Nanobody edits against the plasmid stabilization protein ParE

The site on ParE, a plasmid stabilization system protein from Hyphomicrobiales, poses a mixed chemical problem. A short strand lies beside helices, and nonpolar side chains sit among arginines and aspartates. A binder has to cover the greasy surface without stranding charges or backbone polar groups. Every structure here is modelled, and every effect is a computed estimate rather than a measurement.

Target sequence: MRVVFTAAALDDLDRILDHIAENFPTVAEPFRTRLTAVLARIGEWPQSAQHVADDPGVRLAPLIRYPYNVFYRVTADAVEILHIHHVARE

Starting nanobody sequence: QVQLQESGGGLVQAGGSLRLSCAASGRTSSIITMGWFRQAPGKEREFVATINLLSGSTYYTDSVKGRFTISRDNAKNTVYLQMNSLKPDDTAVYYCAASPDFNPGTLRPSYVDYWGQGTQVTVSS

Modelled complex:
Amino acid sequence: MRVVFTAAALDDLDRILDHIAENFPTVAEPFRTRLTAVLARIGEWPQSAQHVADDPGVRLAPLIRYPYNVFYRVTADAVEILHIHHVARE
Amino acid sequence: QVQLQESGGGLVQAGGSLRLSCAASGRTSSIITMGWFRQAPGKEREFVATINLLSGSTYYTDSVKGRFTISRDNAKNTVYLQMNSLKPDDTAVYYCAASPDFNPGTLRPSYVDYWGQGTQVTVSS
């Protein structure tokens, strides 16, 4: 299934990548690799991740090795990436 | 707002090589995938190659596999197309393309948010 980023999700990704590049540069390549794998899995199995409790139309896919969650919804034509947030953020 | 600027086109004899460049400027955080399309006279614009800017993964149309290589400069949001063993059938206007979408395969023209103006490649027999 096609994976589409919202403008908000692109802004989130830019901030995260900039933060990693500035503060943890050796993590930049492994982080990109892990994020790419998670996005590919979401596109392949859109219905596999758990729902967000307060918004059942939204699903959450954790990056596991990194403290970030990918928030997305499934439409008829695409998976829409809504946000990428640090796990300490509500 | 993203601007794409292509360079490197020209005239070359069959069997020769060219390297195209595409520099992205403006709000480049809107770009996840970059690639190249081409349009020969009297034909539809066709997919050539893409690169995923997160991972560096690449995808090529069958007619250019083994001859063309897409690559990137992470520091400058610049993408290159190295074209080797050029054939007269490769003659076309080559367009740079960019998309905010994660596209693991062929990039469709309708998914492209930003186009360059194109650069002419002419391969003489």
């Amino acid at each position: 299934m096609r994976v589409v980023f919202t403008a908000a999700a692109l802004d989130d990704l830019d901030r995260i990548l900039d933060h990693i590049a500035e503060n943890f540069p050796t993590v930049a390549e492994p982080f990109r690799t892990r994020l790419t794998a998670v996005l590919a899995r979401i596109g392949e199995w859109p219905q596999s991740a758990q729902h967000v409790a307060d918004d059942p139309g939204v699903r959450l896919a954790p990056l596991i090795r990194y403290p970030y969650n990918v928030f997305y919804r499934v439409t008829a034509d695409a998976v829409e990436i809504l946000h990428i947030h640090h796990v300490a953020r509500e | 707002q993203v601007q794409l600027q292509e360079s490197g086109g020209g005239l070359v004899q069959a069997g020769g090589s060219l390297r195209l460049s595409c520099a992205a400027s403006g709000r480049t955080s809107s770009i996840i995938t970059m690639g190249w399309f081409r349009q020969a006279p009297g034909k539809e614009r066709e997919f050539v190659a893409t690169i995923n800017l997160l991972s560096g993964s690449t995808y090529y149309t069958d007619s250019v596999k083994g001859r063309f290589t897409i690559s990137r400069d992470n520091a400058k949001n610049t993408v290159y197309l190295q074209m080797n063993s050029l054939k007269p059938d490769d003659t076309a206007v080559y367009y740079c393309a960019a998309s905010p979408d994660f596209n693991p395969g062929t990039l469709r023209p309708s998914y492209v948010d930003y186009w360059g103006q194109g650069t002419q490649v002419t391969v003489s027999s």

Numbering runs sequentially along each chain and follows no antibody scheme. In the starting model, the binder's CDR1 forms a salt bridge from R27 to target D11, with S29 against target D14 and I32 against target L10. In CDR2, L54 and S55 rest on target L35 and T36. In CDR3, D101 and Y111 meet target R2, while F102 pairs its backbone with target V3 and packs among V3, T36, L39 and A40. Edits always refer to the binder, and each mutant is made from and compared with the running best, initially this design.

With S30E and L54R, predicted binding is reduced. Binder S30 only grazes target L10, while L54 lies on target L35. The mutant has no reliable pose, so its contacts are unknown, but placing charges beside two leucines may be costly.

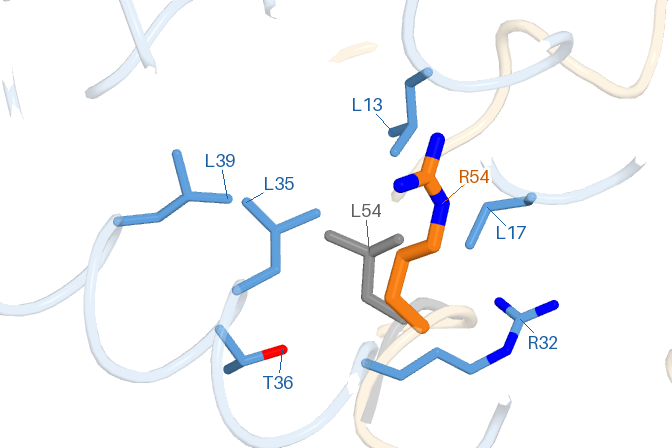
L54R, laid onto the earlier design's pose, near target R32, L35 and T36, with the old side chain gray, the new one orange and target residues blue. Dashes in these pictures mark polar contacts in a single prediction; a bond that most other predictions lack is treated as absent in the text.

The mutant with S30W and F102W ranks worse. Tryptophan enlarges both a marginal CDR1 contact and the ring that sits among target V3, T36, L39 and A40. Crowding is plausible, though the model cannot place the binder with confidence.

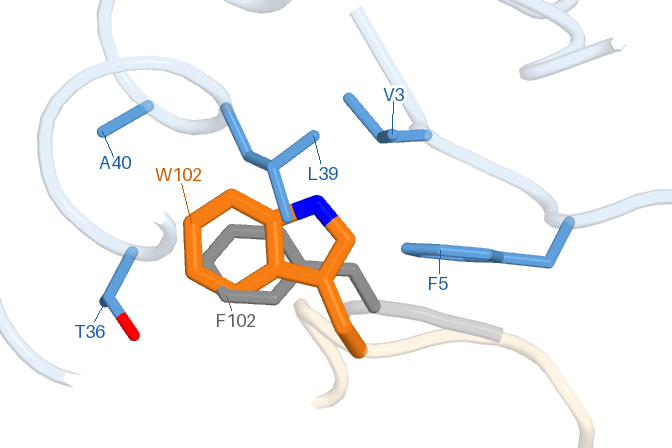
F102W with target V3, F5, T36, L39 and A40.

F102R with N103Y is predicted to bind more weakly, and no dependable pose emerges. Binder N103 only brushes target R2, so the more obvious suspect is the charge introduced where F102 fills a largely nonpolar patch.

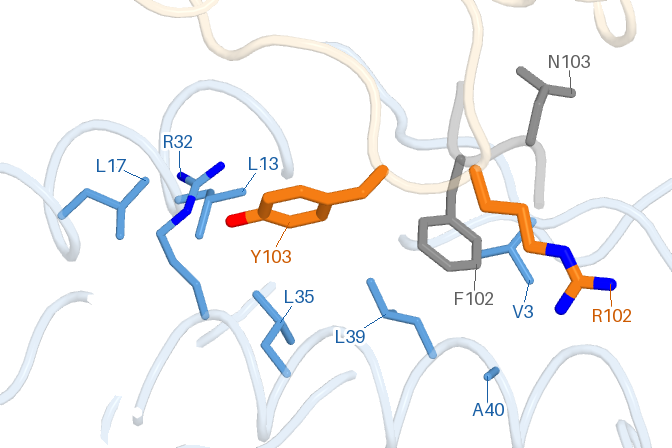
F102R and N103Y with target residues including V3, L35, L39 and A40.

For R27Y and Y111W, predicted binding is weaker. Tyrosine cannot reproduce the salt bridge to target D11, and tryptophan adds bulk where Y111 meets target R2. With the pose uncertain, either could be responsible.

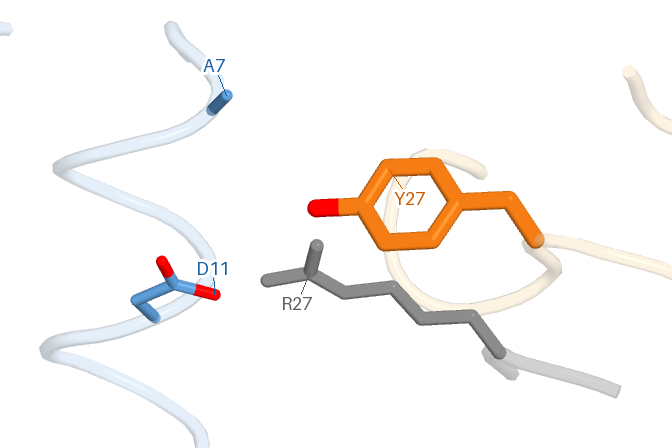
R27Y with target A7 and D11.

Combining R27W and D101N reduces predicted binding and leaves the pose unresolved. These edits neutralize the binder's side of the salt bridges to target D11 and R2, perhaps with nothing gained in exchange.

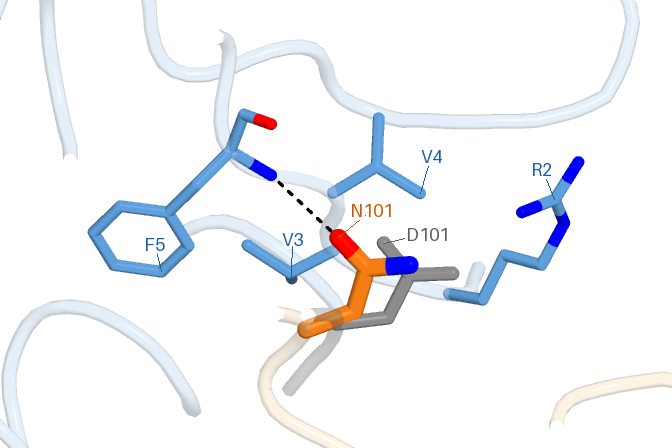
D101N with target R2, V3, V4 and F5.

The R27K, F102I mutant ranks worse, again without a trustworthy pose. Lysine keeps the charge facing target D11, and isoleucine stays nonpolar beside target V3 and L39. Preserving chemical class is apparently not enough, which suggests that shape matters at one or both positions.

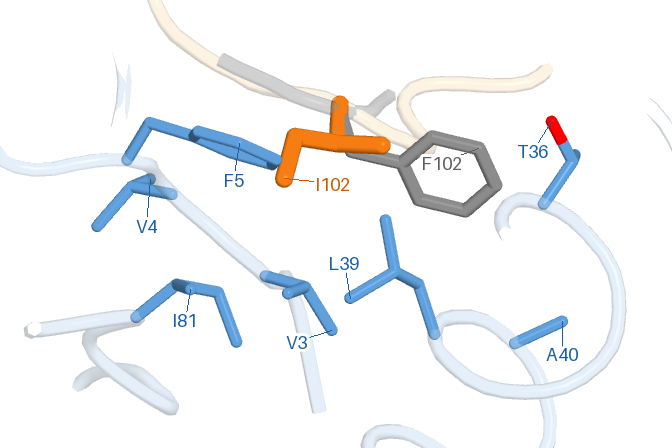
F102I with target residues including V3, F5, T36, L39 and A40.

With T28I and Y111E, predicted binding is weaker. Binder T28 has no lasting contact, and Y111 lies against target R2. Glutamate might be expected to suit an arginine, but there is no reliable pose in which to check, and the contacts leave the result unexplained.

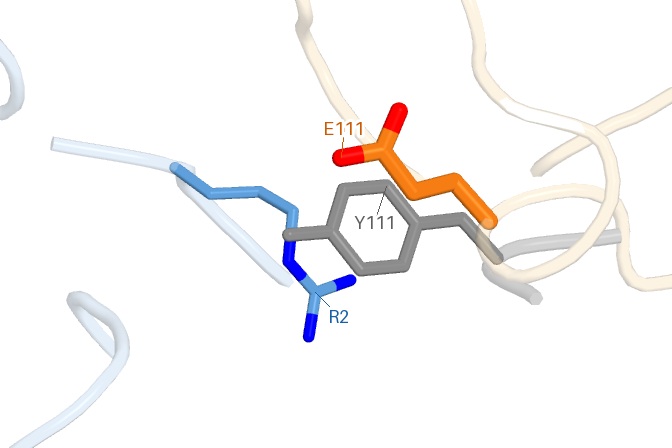
Y111E with target R2.

P100R and D101S together improve predicted binding greatly, and this mutant becomes the running best. P100 only skims target F5 and L10, whereas R100 packs against target V4, pairs backbone to backbone with F5 and makes a further hydrogen bond to the F5 backbone. S101 trades the salt bridge with target R2 for a hydrogen bond. Binder F102 now reaches F5 too, although binder K76 comes close to the like-charged target R32. Proline has no backbone NH to donate, so replacing it plausibly lets CDR3 pair more fully with the target strand. The two edits' shares cannot be separated.

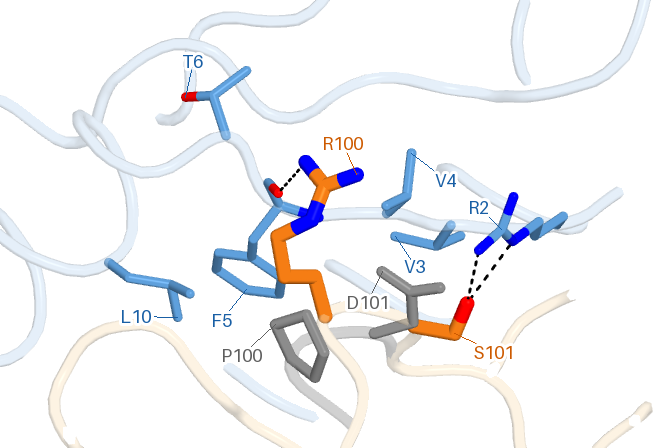
P100R and D101S with target R2, V3, V4, F5, T6 and L10.

On this background, F102W with Y111E is predicted to bind much more weakly. The running best has F102 against target V3, F5, T36 and L39, and Y111 against target R2. The mutant has no settled pose, as with the earlier tryptophan at 102.

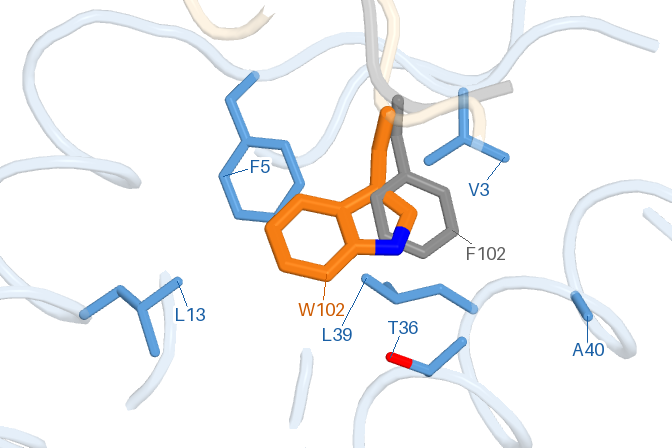
F102W with target residues including V3, F5, T36 and L39.

R27K with S29N ranks worse. N29 makes a hydrogen bond to target D14, where serine simply packed, but K27 fails to hold the salt bridge to target D11. The shorter lysine may reach poorly, and the new bond evidently brings no net gain.

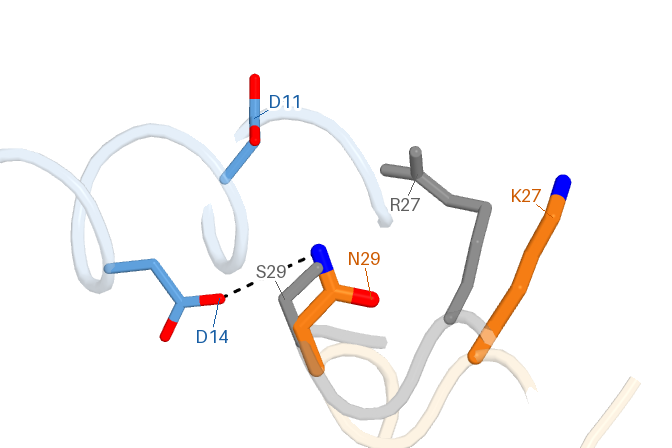
S29N and R27K with target D11 and D14.

For S29P and N103Q, predicted binding is sharply reduced. Position 29 moves from target D14 to L10. N103, which in the running best hydrogen bonds to the backbone of target M1 and V3, gives way to a glutamine that only grazes target R2. Binder R27 also loses its salt bridge, and other packing shifts. The extra methylene may carry the amide past its backbone partners, while proline may reshape CDR1.

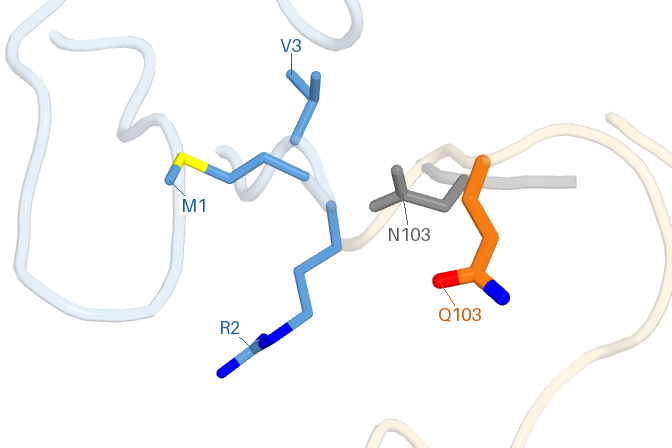
N103Q with target M1, R2 and V3.

S29T and F102L give a mutant that ranks far worse and cannot be placed reliably. Threonine adds a methyl beside target D14. Leucine lacks the broad, flat ring that spans target V3, F5, T36 and L39, and may fill that space poorly.

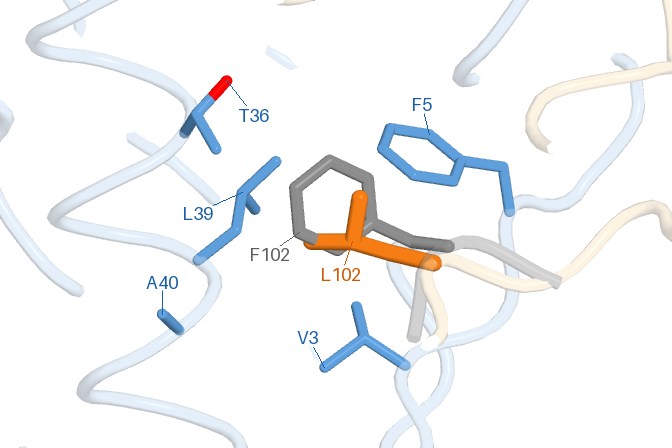
F102L with target V3, F5, T36, L39 and A40.

With F102W and Y111R, predicted binding is much weaker, and the pose is again uncertain. Arginine at 111 would face the like charge of target R2. Yet F102W has now fared badly beside either charge at 111, which points toward the larger ring as a problem.

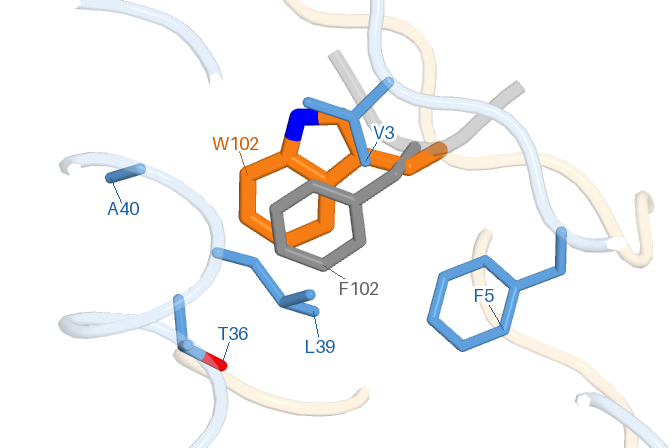
F102W with target V3, F5, T36, L39 and A40.

R100Q with S101D strongly reduces predicted binding, leaving no convincing pose. Glutamine still has a backbone NH to offer target F5, and aspartate could in principle restore the salt bridge to target R2. Removing proline therefore seems insufficient, and the arginine, the serine or both appear to matter.

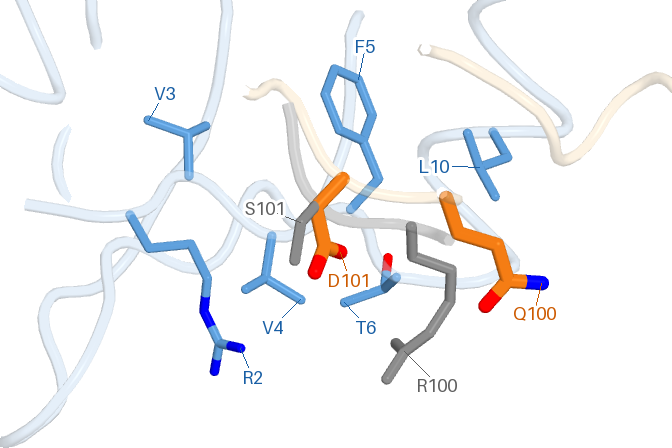
R100Q and S101D with target R2, V3, V4, F5, T6 and L10.

The mutant with I31S and Y111E is predicted to bind more tightly and becomes the running best. The local contacts hardly change: position 31 still grazes target L10, and E111 packs against target R2 as tyrosine did. Elsewhere, binder S29 gains contact with L10, and binder L53 gains a backbone hydrogen bond to target R32. Glutamate may complement R2, though no salt bridge appears, and the smaller serine may let the loops settle. Since Y111E also occurs in two mutants that rank worse, it cannot take the credit alone.

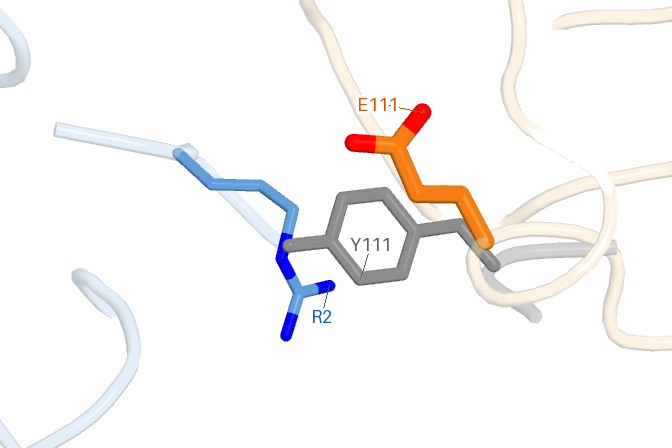
Y111E with target R2.

R100I with R108Q ranks worse. Glutamine removes the like-charge approach between binder R108 and target R2, which ought to help. I100 keeps the backbone pairing with target F5 and touches V4, but loses arginine's additional hydrogen bond and its packing on F5 and L10. Those losses probably outweigh any relief.

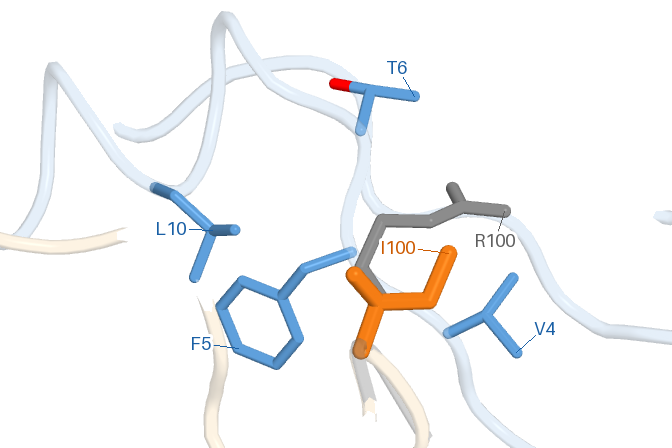
R100I with target V4, F5, T6 and L10.

With R27Q and T28N, predicted binding is reduced. By now binder R27 has no steady contact and T28 only brushes target D14, and neither replacement engages the target. Binder S29 loses target L10 and binder F102 loses target F5, so the effect may be indirect, through loop positioning.

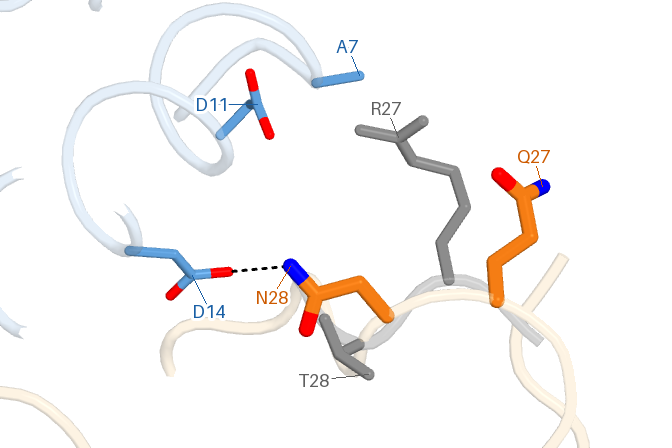
R27Q and T28N with target A7, D11 and D14.

L54I with R100K is predicted to bind far more weakly. I54 keeps target L13, L35 and the backbone bond to R32, and picks up F5, but gives up packing on R32 and T36. K100 retains only the backbone pairing with F5. Binder F102 also loses target F5, and binder N103 loses its hold on target R2 and V3, despite small packing gains nearby. Positive charge at 100 does not seem to replace arginine's guanidinium group, though the altered branching at 54 may share the blame.

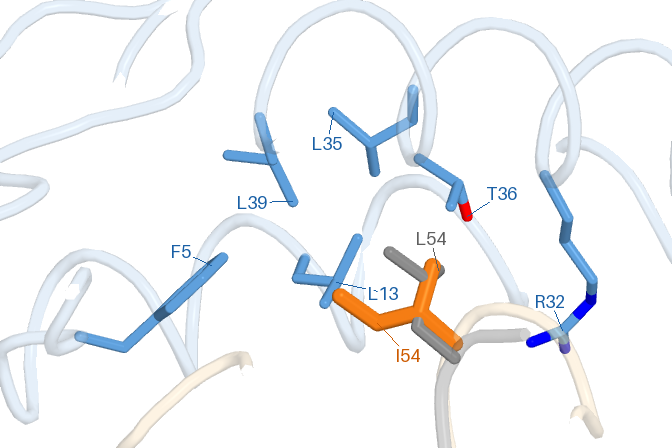
L54I with target F5, L13, R32, L35, T36 and L39.

The best design overall carries I31S, P100R, D101S and Y111E. It ranks far better than the start, and its modelled interface is confident.

Final sequence: QVQLQESGGGLVQAGGSLRLSCAASGRTSSSITMGWFRQAPGKEREFVATINLLSGSTYYTDSVKGRFTISRDNAKNTVYLQMNSLKPDDTAVYYCAASRSFNPGTLRPSEVDYWGQGTQVTVSS

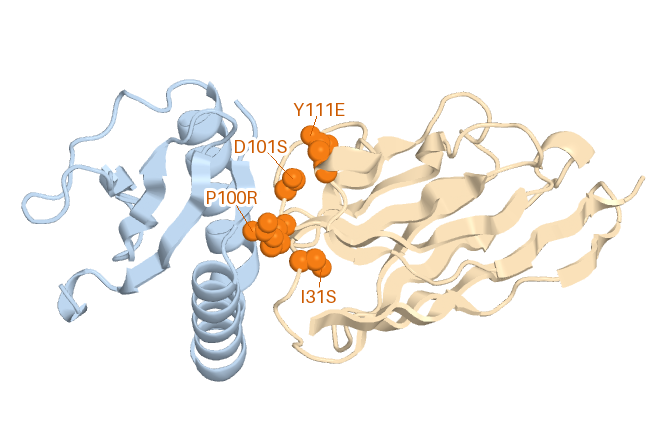
The whole final complex, with the target pale blue, the binder pale orange and side chains that differ from the start as orange spheres.

The predictions favor a CDR3 that pairs with the target strand at V3 and F5. They favor arginine at binder position 100, hydrogen bonding to the F5 backbone and lying over F5 and L10, and serine at 101, hydrogen bonding to target R2. Phenylalanine at 102 fills the patch formed by target V3, F5, T36 and L39, and the short amide of N103 reaches the V3 backbone. On the helices, they favor keeping binder L54 against target L13, R32, L35 and T36, with binder I32 covering target F5 and L10 and small serines at 29 and 55. Serine at 31 and glutamate at 111 are favored as a pair.

The changes to avoid appear to be proline, lysine, glutamine or isoleucine at 100, a larger, aliphatic or charged side chain at 102, a longer amide at 103, and arginine or isoleucine at 54. Every mutant that replaces R27 also ranks worse, even once its salt bridge has gone. Because all edits come in pairs, these single-position preferences remain inferences from the predictions.